Biochemist: The target is the DUF1456 domain-containing protein from Gallibacterium anatis: MSYKKTKNEIFGSLLFLTDIVYNEEILIDLLHQAGYENITKSKIRNWRKKDSGSFVPDFVLEVLLTFLFNLKKKNREKFSVLEVSEKSLD

The starting antibody Fv, numbered sequentially along each chain, is: VH: EVQLVQSGAEVKKPGESLKISCKGSGYSDDSDLIGWVRQMPGKGLEWMGYILIDDSLTRYSEKFKVQVTISADKSISTAYLQWSSLKASDTAMYYCARDYDSDEKLQPGAVWGQGTLVTVSS VL: DIVMTQTPLSLSVTPGQPASISCRSSQSLLYNGVVNYLHWYLQKPGQSPQLLIYEASNRASGVPDRFSGSGSGTDFTLKISRVEAEDVGVYYCMQTLQLPPTFGQGTKVEIK

Folding the sequences together gives this model.
Amino acid sequence: MSYKKTKNEIFGSLLFLTDIVYNEEILIDLLHQAGYENITKSKIRNWRKKDSGSFVPDFVLEVLLTFLFNLKKKNREKFSVLEVSEKSLD
Amino acid sequence: EVQLVQSGAEVKKPGESLKISCKGSGYSDDSDLIGWVRQMPGKGLEWMGYILIDDSLTRYSEKFKVQVTISADKSISTAYLQWSSLKASDTAMYYCARDYDSDEKLQPGAVWGQGTLVTVSS
Amino acid sequence: DIVMTQTPLSLSVTPGQPASISCRSSQSLLYNGVVNYLHWYLQKPGQSPQLLIYEASNRASGVPDRFSGSGSGTDFTLKISRVEAEDVGVYYCMQTLQLPPTFGQGTKVEIK
């Protein structure tokens, strides 16, 4: 069964997966580093709304996905060919 | 208005299973992130874990991750806390909590359920 | 996990007098020089906890101005300028910089 989320639902899930959910300043900092300067907490809150908010920009999702992938890349050292075989046998 | 309503008090014996609930109602906006908090008799507050209801994504405090299961049913905006085999040491008050989101400010843990007292004794 | 340590654990106050509660974290709660992810709660007898102060110094809606929070980094203080009978209960600090959140052990405030 295929399963589809709206962009704002994906945004909420990404905040959870990156542990940003309480720490909006981290997201603001990431977006500033990516060159996007007009981020307010009000905009972030609006993007978190499922039904009544404005759509989260694709750019924001791209920054969060990049951040998530970098977190996974740091953990990839545990999943080298030798270490993956240990873990995957569970 | 956002409210969290928990299931009623439970009296159980050691070894029995239990599932308690926390239902959100009112304006439930952007993320239904529900945390579970334990308060043992006469003791302080401890975060047990939390769940994003829509995805059933969970995170546990290390202390609790093998002791309980946190789950959700998004169709009824409800989170659950579950034991497969209760111990007397599970006797406690259990709260669910979530944030209150104002225009400019996220207020962590601003909305709390009324609590569910779980008593485990022979 | 970030350890939160409150002092004192118990406080007995004459009505109308000030009270002060300290909270110390095992690591800085100040993110990027901008926000301290430290919050204060009151649990009145027989009630659920209620938020008093968020992000170290902001009063939650409906909280009287006799409550104030201060501090930064690892050291935080909740002050009650004039304690009233309705202020009795247990006060907790909590951090949200790292998930899961962690609470201090609580400070019981009583009227003597």
């Amino acid at each position: 069964m295929s399963y589809k989320k709206t962009k704002n639902e994906i945004f909420g899930s990404l905040l959870f997966l990156t542990d940003i959910v309480y720490n909006e300043e981290i997201l603001i900092d990431l977006l500033h580093q990516a060159g996007y300067e007009n981020i307010t907490k009000s905009k972030i809150r609006n993007w978190r709304k499922k039904d009544s908010g404005s759509f989260v920009p694709d750019f924001v999702l791209e920054v969060l996905l990049t951040f998530l992938f970098n977190l996974k890349k740091k953990n990839r050292e545990k999943f080298s060919v030798l270490e993956v075989s240990e873990k995957s046998l569970d | 208005e956002v409210q969290l309503v928990q299931s009623g008090a439970e009296v159980k014996k050691p070894g029995e299973s239990l599932k308690i609930s926390c239902k959100g109602s009112g304006y439930s906006d952007d993320s239904d992130l529900i945390g579970w908090v334990r308060q043992m008799p006469g003791k302080g507050l401890e975060w047990m874990g939390y769940i994003l209801i829509d995805d059933s994504l969970t995170r546990y405090s290390e202390k609790f991750k093998v002791q309980v299961t946190i789950s959700a049913d998004k169709s009824i905006s409800t989170a659950y806390l579950q034991w497969s085999s209760l111990k007397a040491s599970d006797t406690a008050m259990y709260y669910c909590a979530r944030d209150y989101d104002s225009d400019e400010k996220l207020q962590p843990g601003a909305v709390w359920g009324q609590g569910t007292l779980v008593t485990v004794s022979s | 996990d970030i350890v939160m340590t409150q002092t004192p654990l118990s406080l007995s106050v004459t009505p109308g007098q000030p009270a002060s509660i300290s909270c110390r974290s095992s690591q800085s709660l100040l993110y990027n020089g901008v926000v301290n992810y430290l919050h204060w709660y009151l649990q009145k007898p027989g009630q659920s906890p209620q938020l008093l102060i968020y992000e170290a110094s902001n009063r939650a809606s409906g909280v009287p101005d006799r409550f104030s929070g201060s501090g930064s980094g690892t050291d935080f203080t909740l002050k009650i300028s004039r304690v009233e009978a309705e202020d009795v209960g247990v006060y907790y600090c909590m951090q949200t910089l790292q998930l899961p959140p962690t609470f201090g052990q609580g400070t019981k405030v009583e009227i003597k």

Structural biologist: All the structures and binding effects we discuss are computed predictions, not experimental measurements.

Biochemist: What does H:D103P/L:Y37R do, with H: and L: marking the heavy and light chains and target residues left unprefixed?

Structural biologist: It gives a predicted loss. Proline replaces an acid in CDR-H3, and arginine replaces an aromatic residue in CDR-L1. Neither this design nor the start can be placed reliably on the target, so contacts offer no explanation. The start remains the working design.

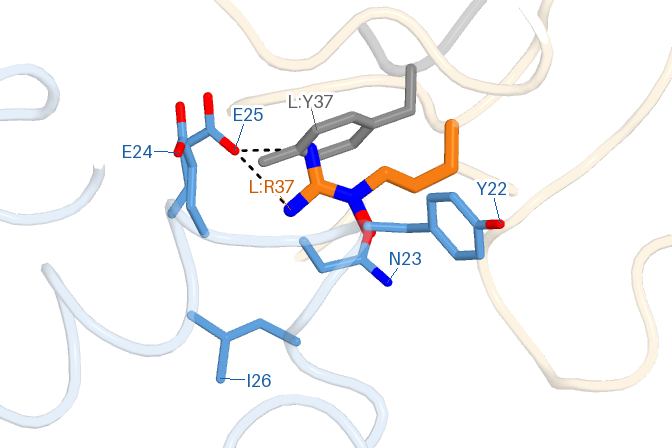
L:Y37R is shown with target Y22 through I26, with the old side chain gray, the new one orange and target residues blue. Only one of the repeated predictions is pictured each time, with dashes for its possible hydrogen bonds; the description keeps to bonds found in a majority of the models.

Biochemist: And L:Y37T on its own?

Structural biologist: Predicted binding is essentially unchanged. The binding mode is uncertain with either tyrosine or the smaller threonine, so this says little about what the position needs. The tyrosine stays.

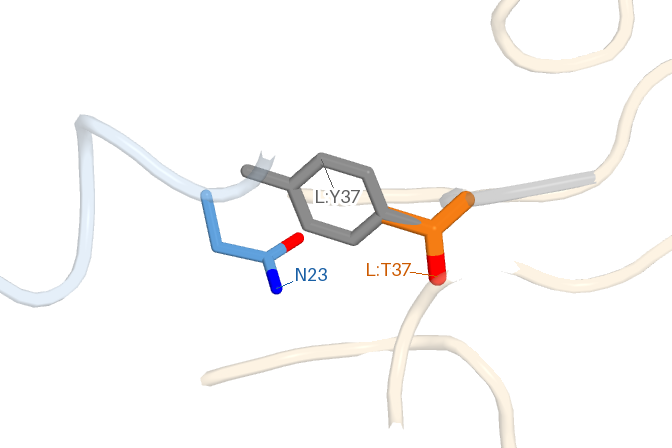
L:Y37T is shown with target N23, with the old binder laid onto the new pose.

Biochemist: How does H:Y27E/L:Y31R/L:L97Q fare?

Structural biologist: The result is a predicted loss. Tyrosines in CDR-H1 and CDR-L1 become charged, and a CDR-L3 leucine becomes polar. Without a dependable pose I cannot tie that to any contact, and the start stands.

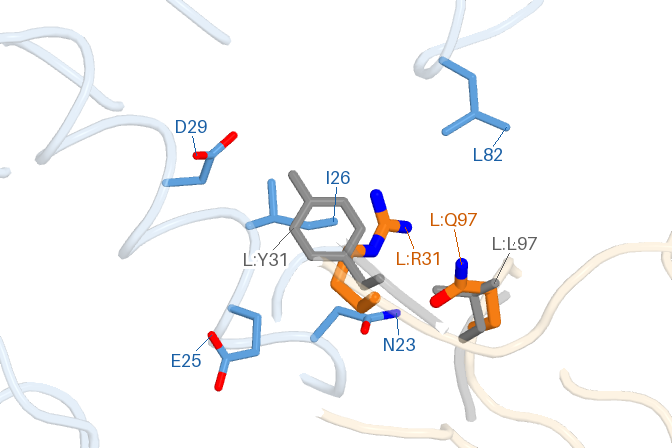
L:Y31R/L:L97Q appears with target N23, E25, I26, D29 and L82.

Biochemist: What about H:D30T/H:G109F?

Structural biologist: That brings a predicted gain, and the antibody now takes up a well-defined position. In CDR-H1, H:T30 rests against target R48 and K49, while H:F109 in CDR-H3 only grazes Y22. Threonine may suit the aliphatic stems of those basic residues, and replacing a flexible glycine may steady CDR-H3, but the two effects cannot be separated. Both edits enter the working design.

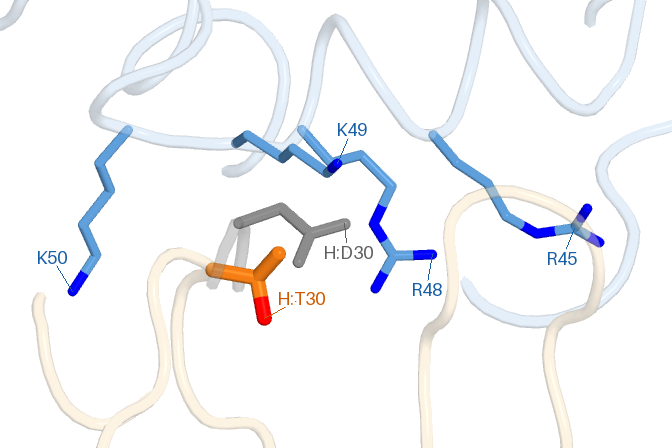
H:D30T is drawn with target R45, R48, K49 and K50.

Biochemist: What happens with H:L106D in CDR-H3?

Structural biologist: A predicted loss follows. The leucine lies against target Y22. Aspartate gives that up and forms a salt bridge with R48, but sits near the similarly charged E24. Meanwhile H:D101 loses its own bridge to R48, and L:Y31 loses contact with N23. The edit seems to sacrifice hydrophobic packing merely to exchange one salt bridge for another, so leucine is kept.

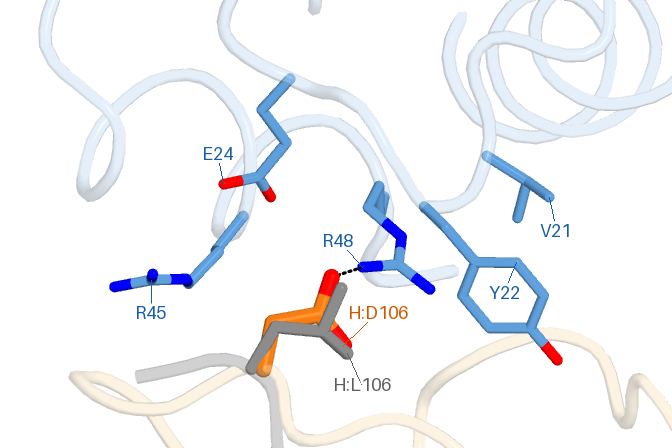
H:L106D is shown with target V21, Y22, E24, R45 and R48.

Biochemist: How does the working design respond to L:Y37M?

Structural biologist: With a large predicted loss. Here the tyrosine both leans on target N23 and hydrogen-bonds to it, whereas the methionine design has no reliable placement. Methionine lacks the rigid ring and the hydroxyl, and either could matter. Threonine's neutral result belongs to the starting background, which perhaps has no settled interface to disrupt. L:Y37 stays.

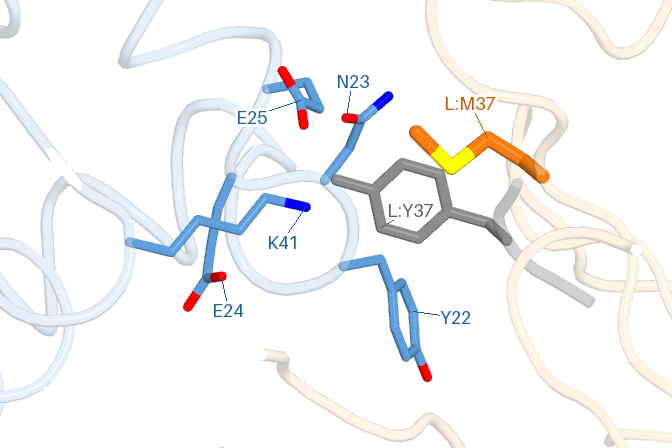
L:Y37M appears with target Y22, N23, E24, E25 and K41.

Biochemist: What comes of H:Y27F/L:Y31D?

Structural biologist: The pair produces a predicted loss and is set aside. Neither ring at H:27 touches the target consistently. L:Y31, however, lies across N23, E25 and I26 and hydrogen-bonds to D29, and aspartate keeps only the I26 contact. A short acid plausibly fits poorly on this acidic helix, although the edit is not isolated. The pose also shifts: CDR-H1 picks up interactions with R48 and the N8 backbone but stops packing against K49.

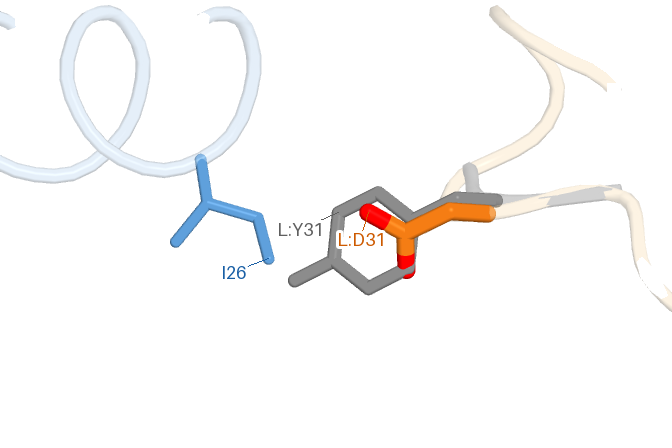
L:Y31D is shown with target I26, with the old binder superimposed on the new pose.

Biochemist: And H:L33F in CDR-H1?

Structural biologist: That is a predicted loss. Leucine sits against target F16, and with phenylalanine the binding mode becomes uncertain. Both side chains are hydrophobic, so I suspect the ring is too bulky or the wrong shape. The working design keeps leucine.

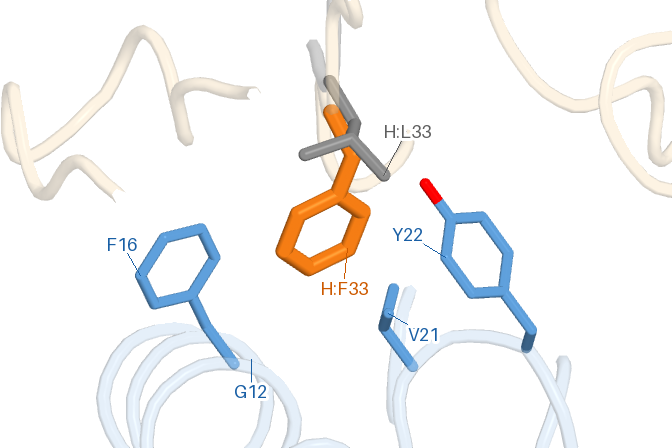
H:L33F is drawn with target G12, F16, V21 and Y22.

Biochemist: In CDR-H2, what does H:L57Y/H:R59A do?

Structural biologist: It causes a large predicted loss, leaving no trustworthy pose. H:L57 covers target F16 and L17, while H:R59 touches F16, hydrogen-bonds to the L17 backbone and forms a salt bridge with D19. Alanine can supply neither polar interaction, which is a plausible cause, though the larger tyrosine may contribute. Neither edit is retained.

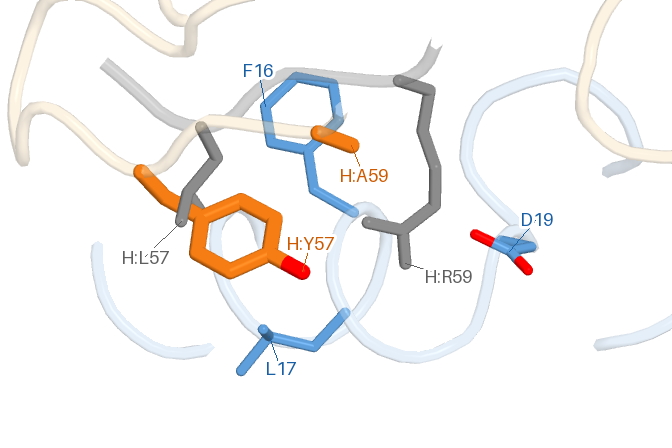
H:L57Y/H:R59A appears with target F16, L17 and D19.

Biochemist: What about H:L52F in the same loop?

Structural biologist: It shows a predicted loss, so leucine stays. This is another leucine in contact with target F16, and again the phenylalanine design cannot be placed with confidence. The space on this side of F16 may be too snug for a ring.

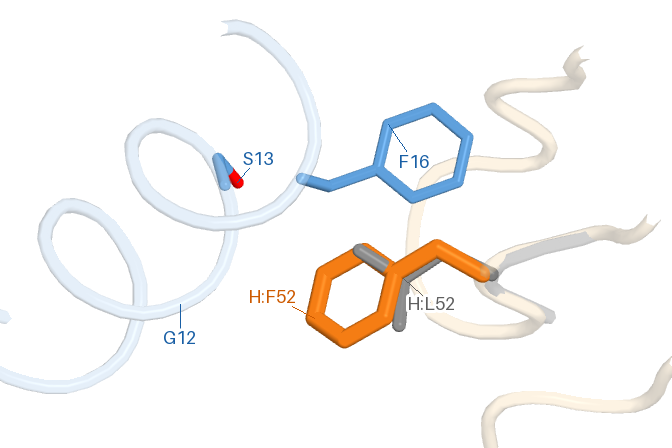
H:L52F is shown with target G12, S13 and F16.

Biochemist: How does H:Y50V/H:L106Y compare?

Structural biologist: It comes out about level in predicted binding. Valine at H:50 in CDR-H2 keeps the F16 contact but no longer reaches Y22. Tyrosine at H:106 only skims V21, Y22, R45 and R48. Target Y22 also loses packing from H:D99 and H:P108 while gaining it from H:L33 and L:L99, so the rearrangement may compensate. The working design is unchanged.

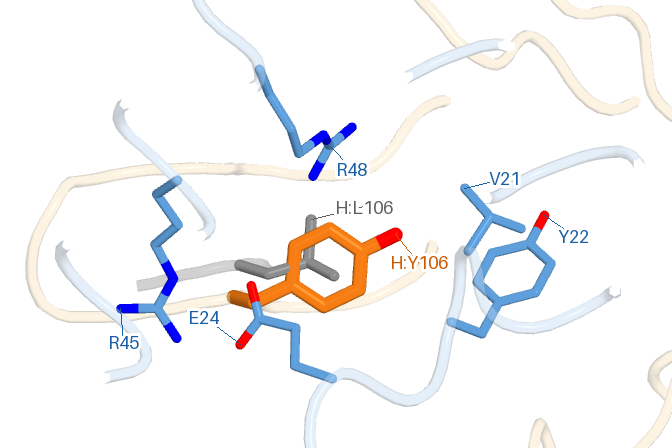
H:L106Y is drawn with target V21, Y22, E24, R45 and R48.

Biochemist: And H:L57F alone?

Structural biologist: There is no appreciable predicted change. Phenylalanine meets target F16 and L17 as leucine does, though L:Y31 slips away from N23. This position appears more tolerant of a ring than H:33 or H:52, but with no advantage the edit is left out.

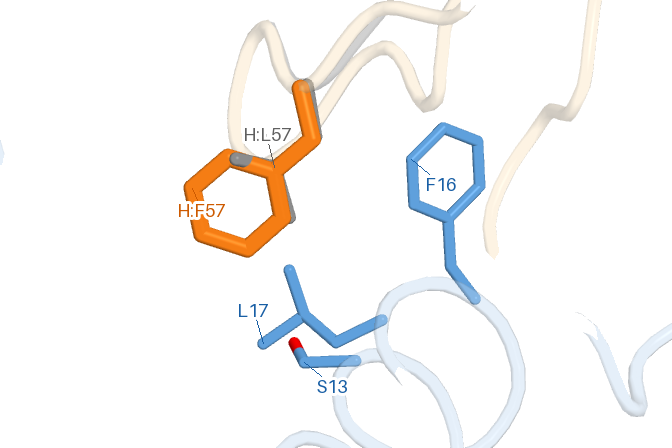
H:L57F appears with target S13, F16 and L17.

Biochemist: What is the effect of H:R59W/H:S102Q/H:D103W?

Structural biologist: A large predicted loss, with the pose no longer well defined. The tryptophans remove the charges behind the salt bridges from H:R59 to D19 and from H:D103 to K49, whereas H:S102 only brushes R45. Lost charge pairing and added bulk are both plausible reasons. None of these edits carries forward.

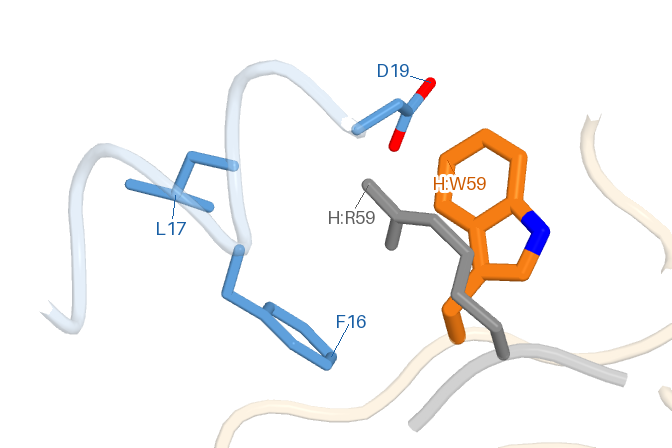
H:R59W is shown with target F16, L17 and D19.

Biochemist: What does H:K105S do in CDR-H3?

Structural biologist: It delivers a large predicted gain and joins the working design. Lysine and serine both make only glancing contact with target R45, so direct contacts do not explain the size. Removing a positive charge near that arginine may relieve repulsion. Elsewhere, H:D29 gains a hydrogen bond to S52 and H:L106 reaches E24, suggesting that the loops seat better.

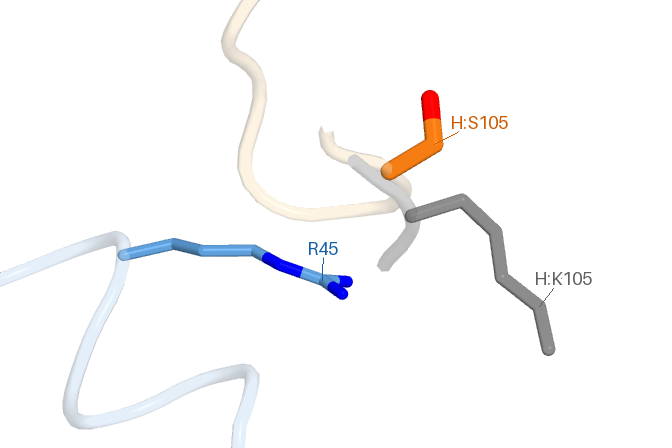
H:K105S is drawn with target R45.

Biochemist: From there, how does H:D29Y/H:L52I/H:S105E do?

Structural biologist: It suffers a large predicted loss, and its placement becomes unreliable. Although close to the acidic D51, H:D29 fits the target loop intimately, resting on K49 and hydrogen-bonding to S52 and the backbone of K50 and D51. Tyrosine could disrupt that network. Yet isoleucine also changes the shape beside F16, and glutamate adds charge near R45, so the cause is unresolved. All three are dropped.

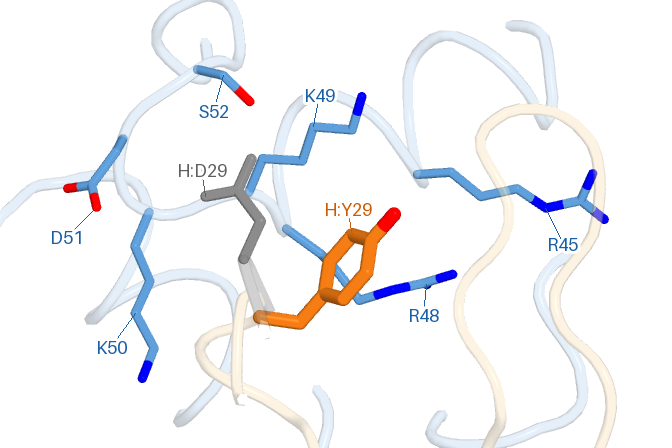
H:D29Y is shown with target R45 and R48 through S52, with the variant laid onto the earlier design's pose.

Biochemist: And L:Y31G/L:Y37Q in CDR-L1?

Structural biologist: The predicted loss is large. Glycine gives up the contacts of L:Y31 with N23, E25, I26 and D29, and neighboring L:N32 loses its hydrogen bond to D29. H:L106 also leaves E24, and L:L99 trades D19 for Y22. Glutamine at L:37 still engages N23 and adds Y22, which makes the glycine the likelier cause without proving it. Both tyrosines remain.

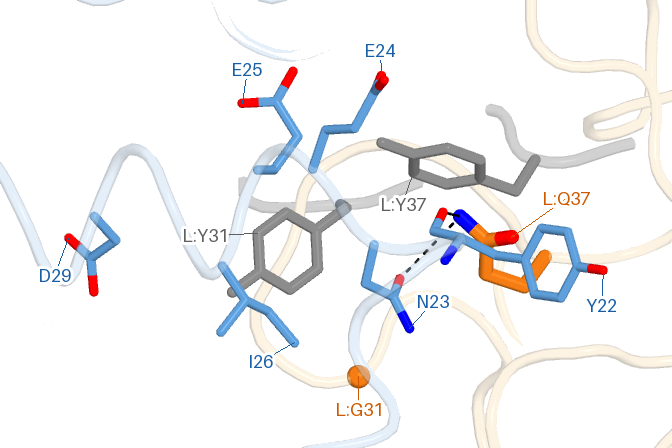
L:Y31G/L:Y37Q appears with target Y22 through I26 and D29.

Biochemist: What happens with H:D55T/H:R59K/L:L99Y?

Structural biologist: Together they give a predicted gain, and all enter the working design. Lysine at H:59 preserves arginine's interactions with F16, L17 and D19, adding a hydrogen bond to the F16 backbone and packing against D19. In CDR-L3, L:Y99 lies against D19 as the leucine does. Threonine at H:55 gives up a salt bridge to K5 and a hydrogen bond to S13, which it now hardly reaches.

Farther away, H:Y27 and H:D29 gain contacts with D51 and H:L33 meets V21, while N23 loses its packing with L:Y31 and its hydrogen bond with L:Y37. A closer fit around F16 and D19 may outweigh what is surrendered, but no single edit can take the credit.

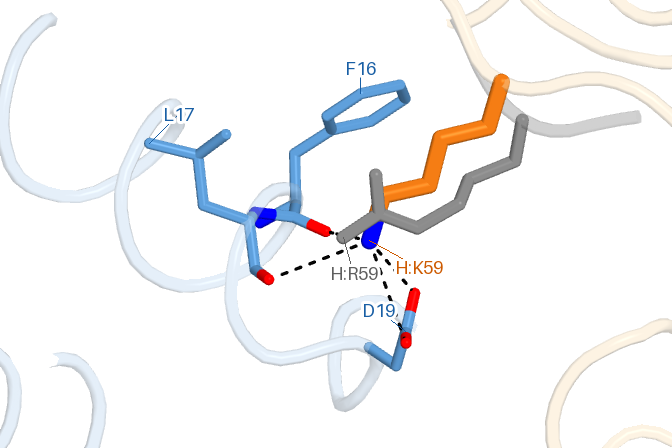
H:R59K is drawn with target F16, L17 and D19.

Biochemist: How does L:Y31F/L:E55V fare?

Structural biologist: It registers a large predicted loss and is not adopted. Phenylalanine still covers E25 and I26 but lacks the hydroxyl that bonds to target D29. Neither residue at L:55 in CDR-L2 makes lasting target contact. In CDR-H1, H:Y27 loses its hydrogen bond to D51, and H:D29 loses side-chain bonds to the K50 and D51 backbone. The missing hydroxyl is a reasonable explanation, though valine could act indirectly.

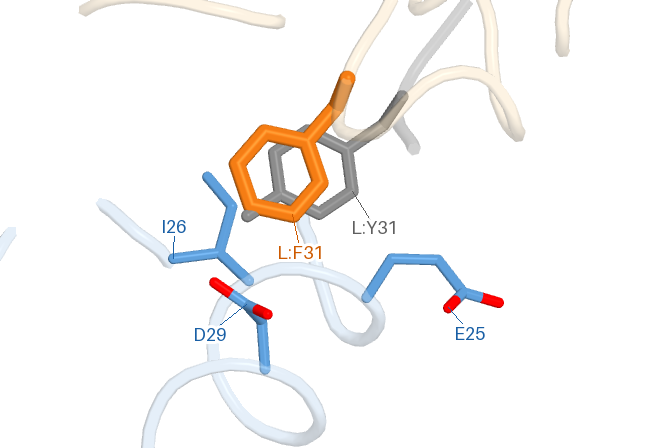
L:Y31F is shown with target E25, I26 and D29.

Biochemist: Which design is best overall?

Structural biologist: The one carrying H:D30T/H:D55T/H:R59K/H:K105S/H:G109F/L:L99Y, a large predicted gain over the start with a confidently modelled interface. Its sequence is: VH: EVQLVQSGAEVKKPGESLKISCKGSGYSDTSDLIGWVRQMPGKGLEWMGYILIDTSLTKYSEKFKVQVTISADKSISTAYLQWSSLKASDTAMYYCARDYDSDESLQPFAVWGQGTLVTVSS VL: DIVMTQTPLSLSVTPGQPASISCRSSQSLLYNGVVNYLHWYLQKPGQSPQLLIYEASNRASGVPDRFSGSGSGTDFTLKISRVEAEDVGVYYCMQTLQYPPTFGQGTKVEIK

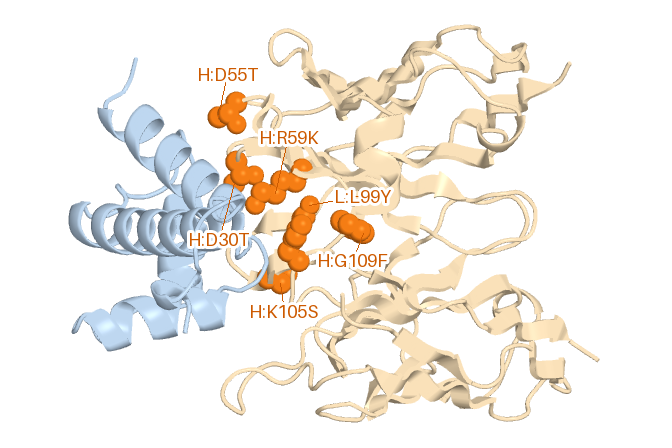
The whole final complex is shown with the target pale blue, the binder pale orange and side chains that differ from the start as orange spheres.

Biochemist: So what does this target want from a binder?

Structural biologist: The predictions favor a hydrophobic center around target F16 and Y22. Leucines at H:33 and H:52 suit F16, while H:57 accepts leucine or phenylalanine. H:L33, H:L106 and H:P108 pack around Y22, and H:D99 hydrogen-bonds to it.

Around that center they favor matched polar partners: a long basic side chain at H:59 for D19, and acids at H:54, H:101 and H:103 for K50, R48 and K49. H:D29 and H:T30 fit along R48 through S52, and a small, neutral serine at H:105 is preferred beside R45. On the light chain they favor tyrosines, with L:Y37 against N23 and L:Y31 offering its ring to E25 and I26 and its hydroxyl to D29.

Single edits argue against phenylalanine at H:33 or H:52, lysine at H:105, aspartate at H:106 and methionine at L:37. The predictions also discourage replacing H:D29 or L:Y31, or removing the charge at H:59 or H:103, though that advice rests on combined edits and is less certain.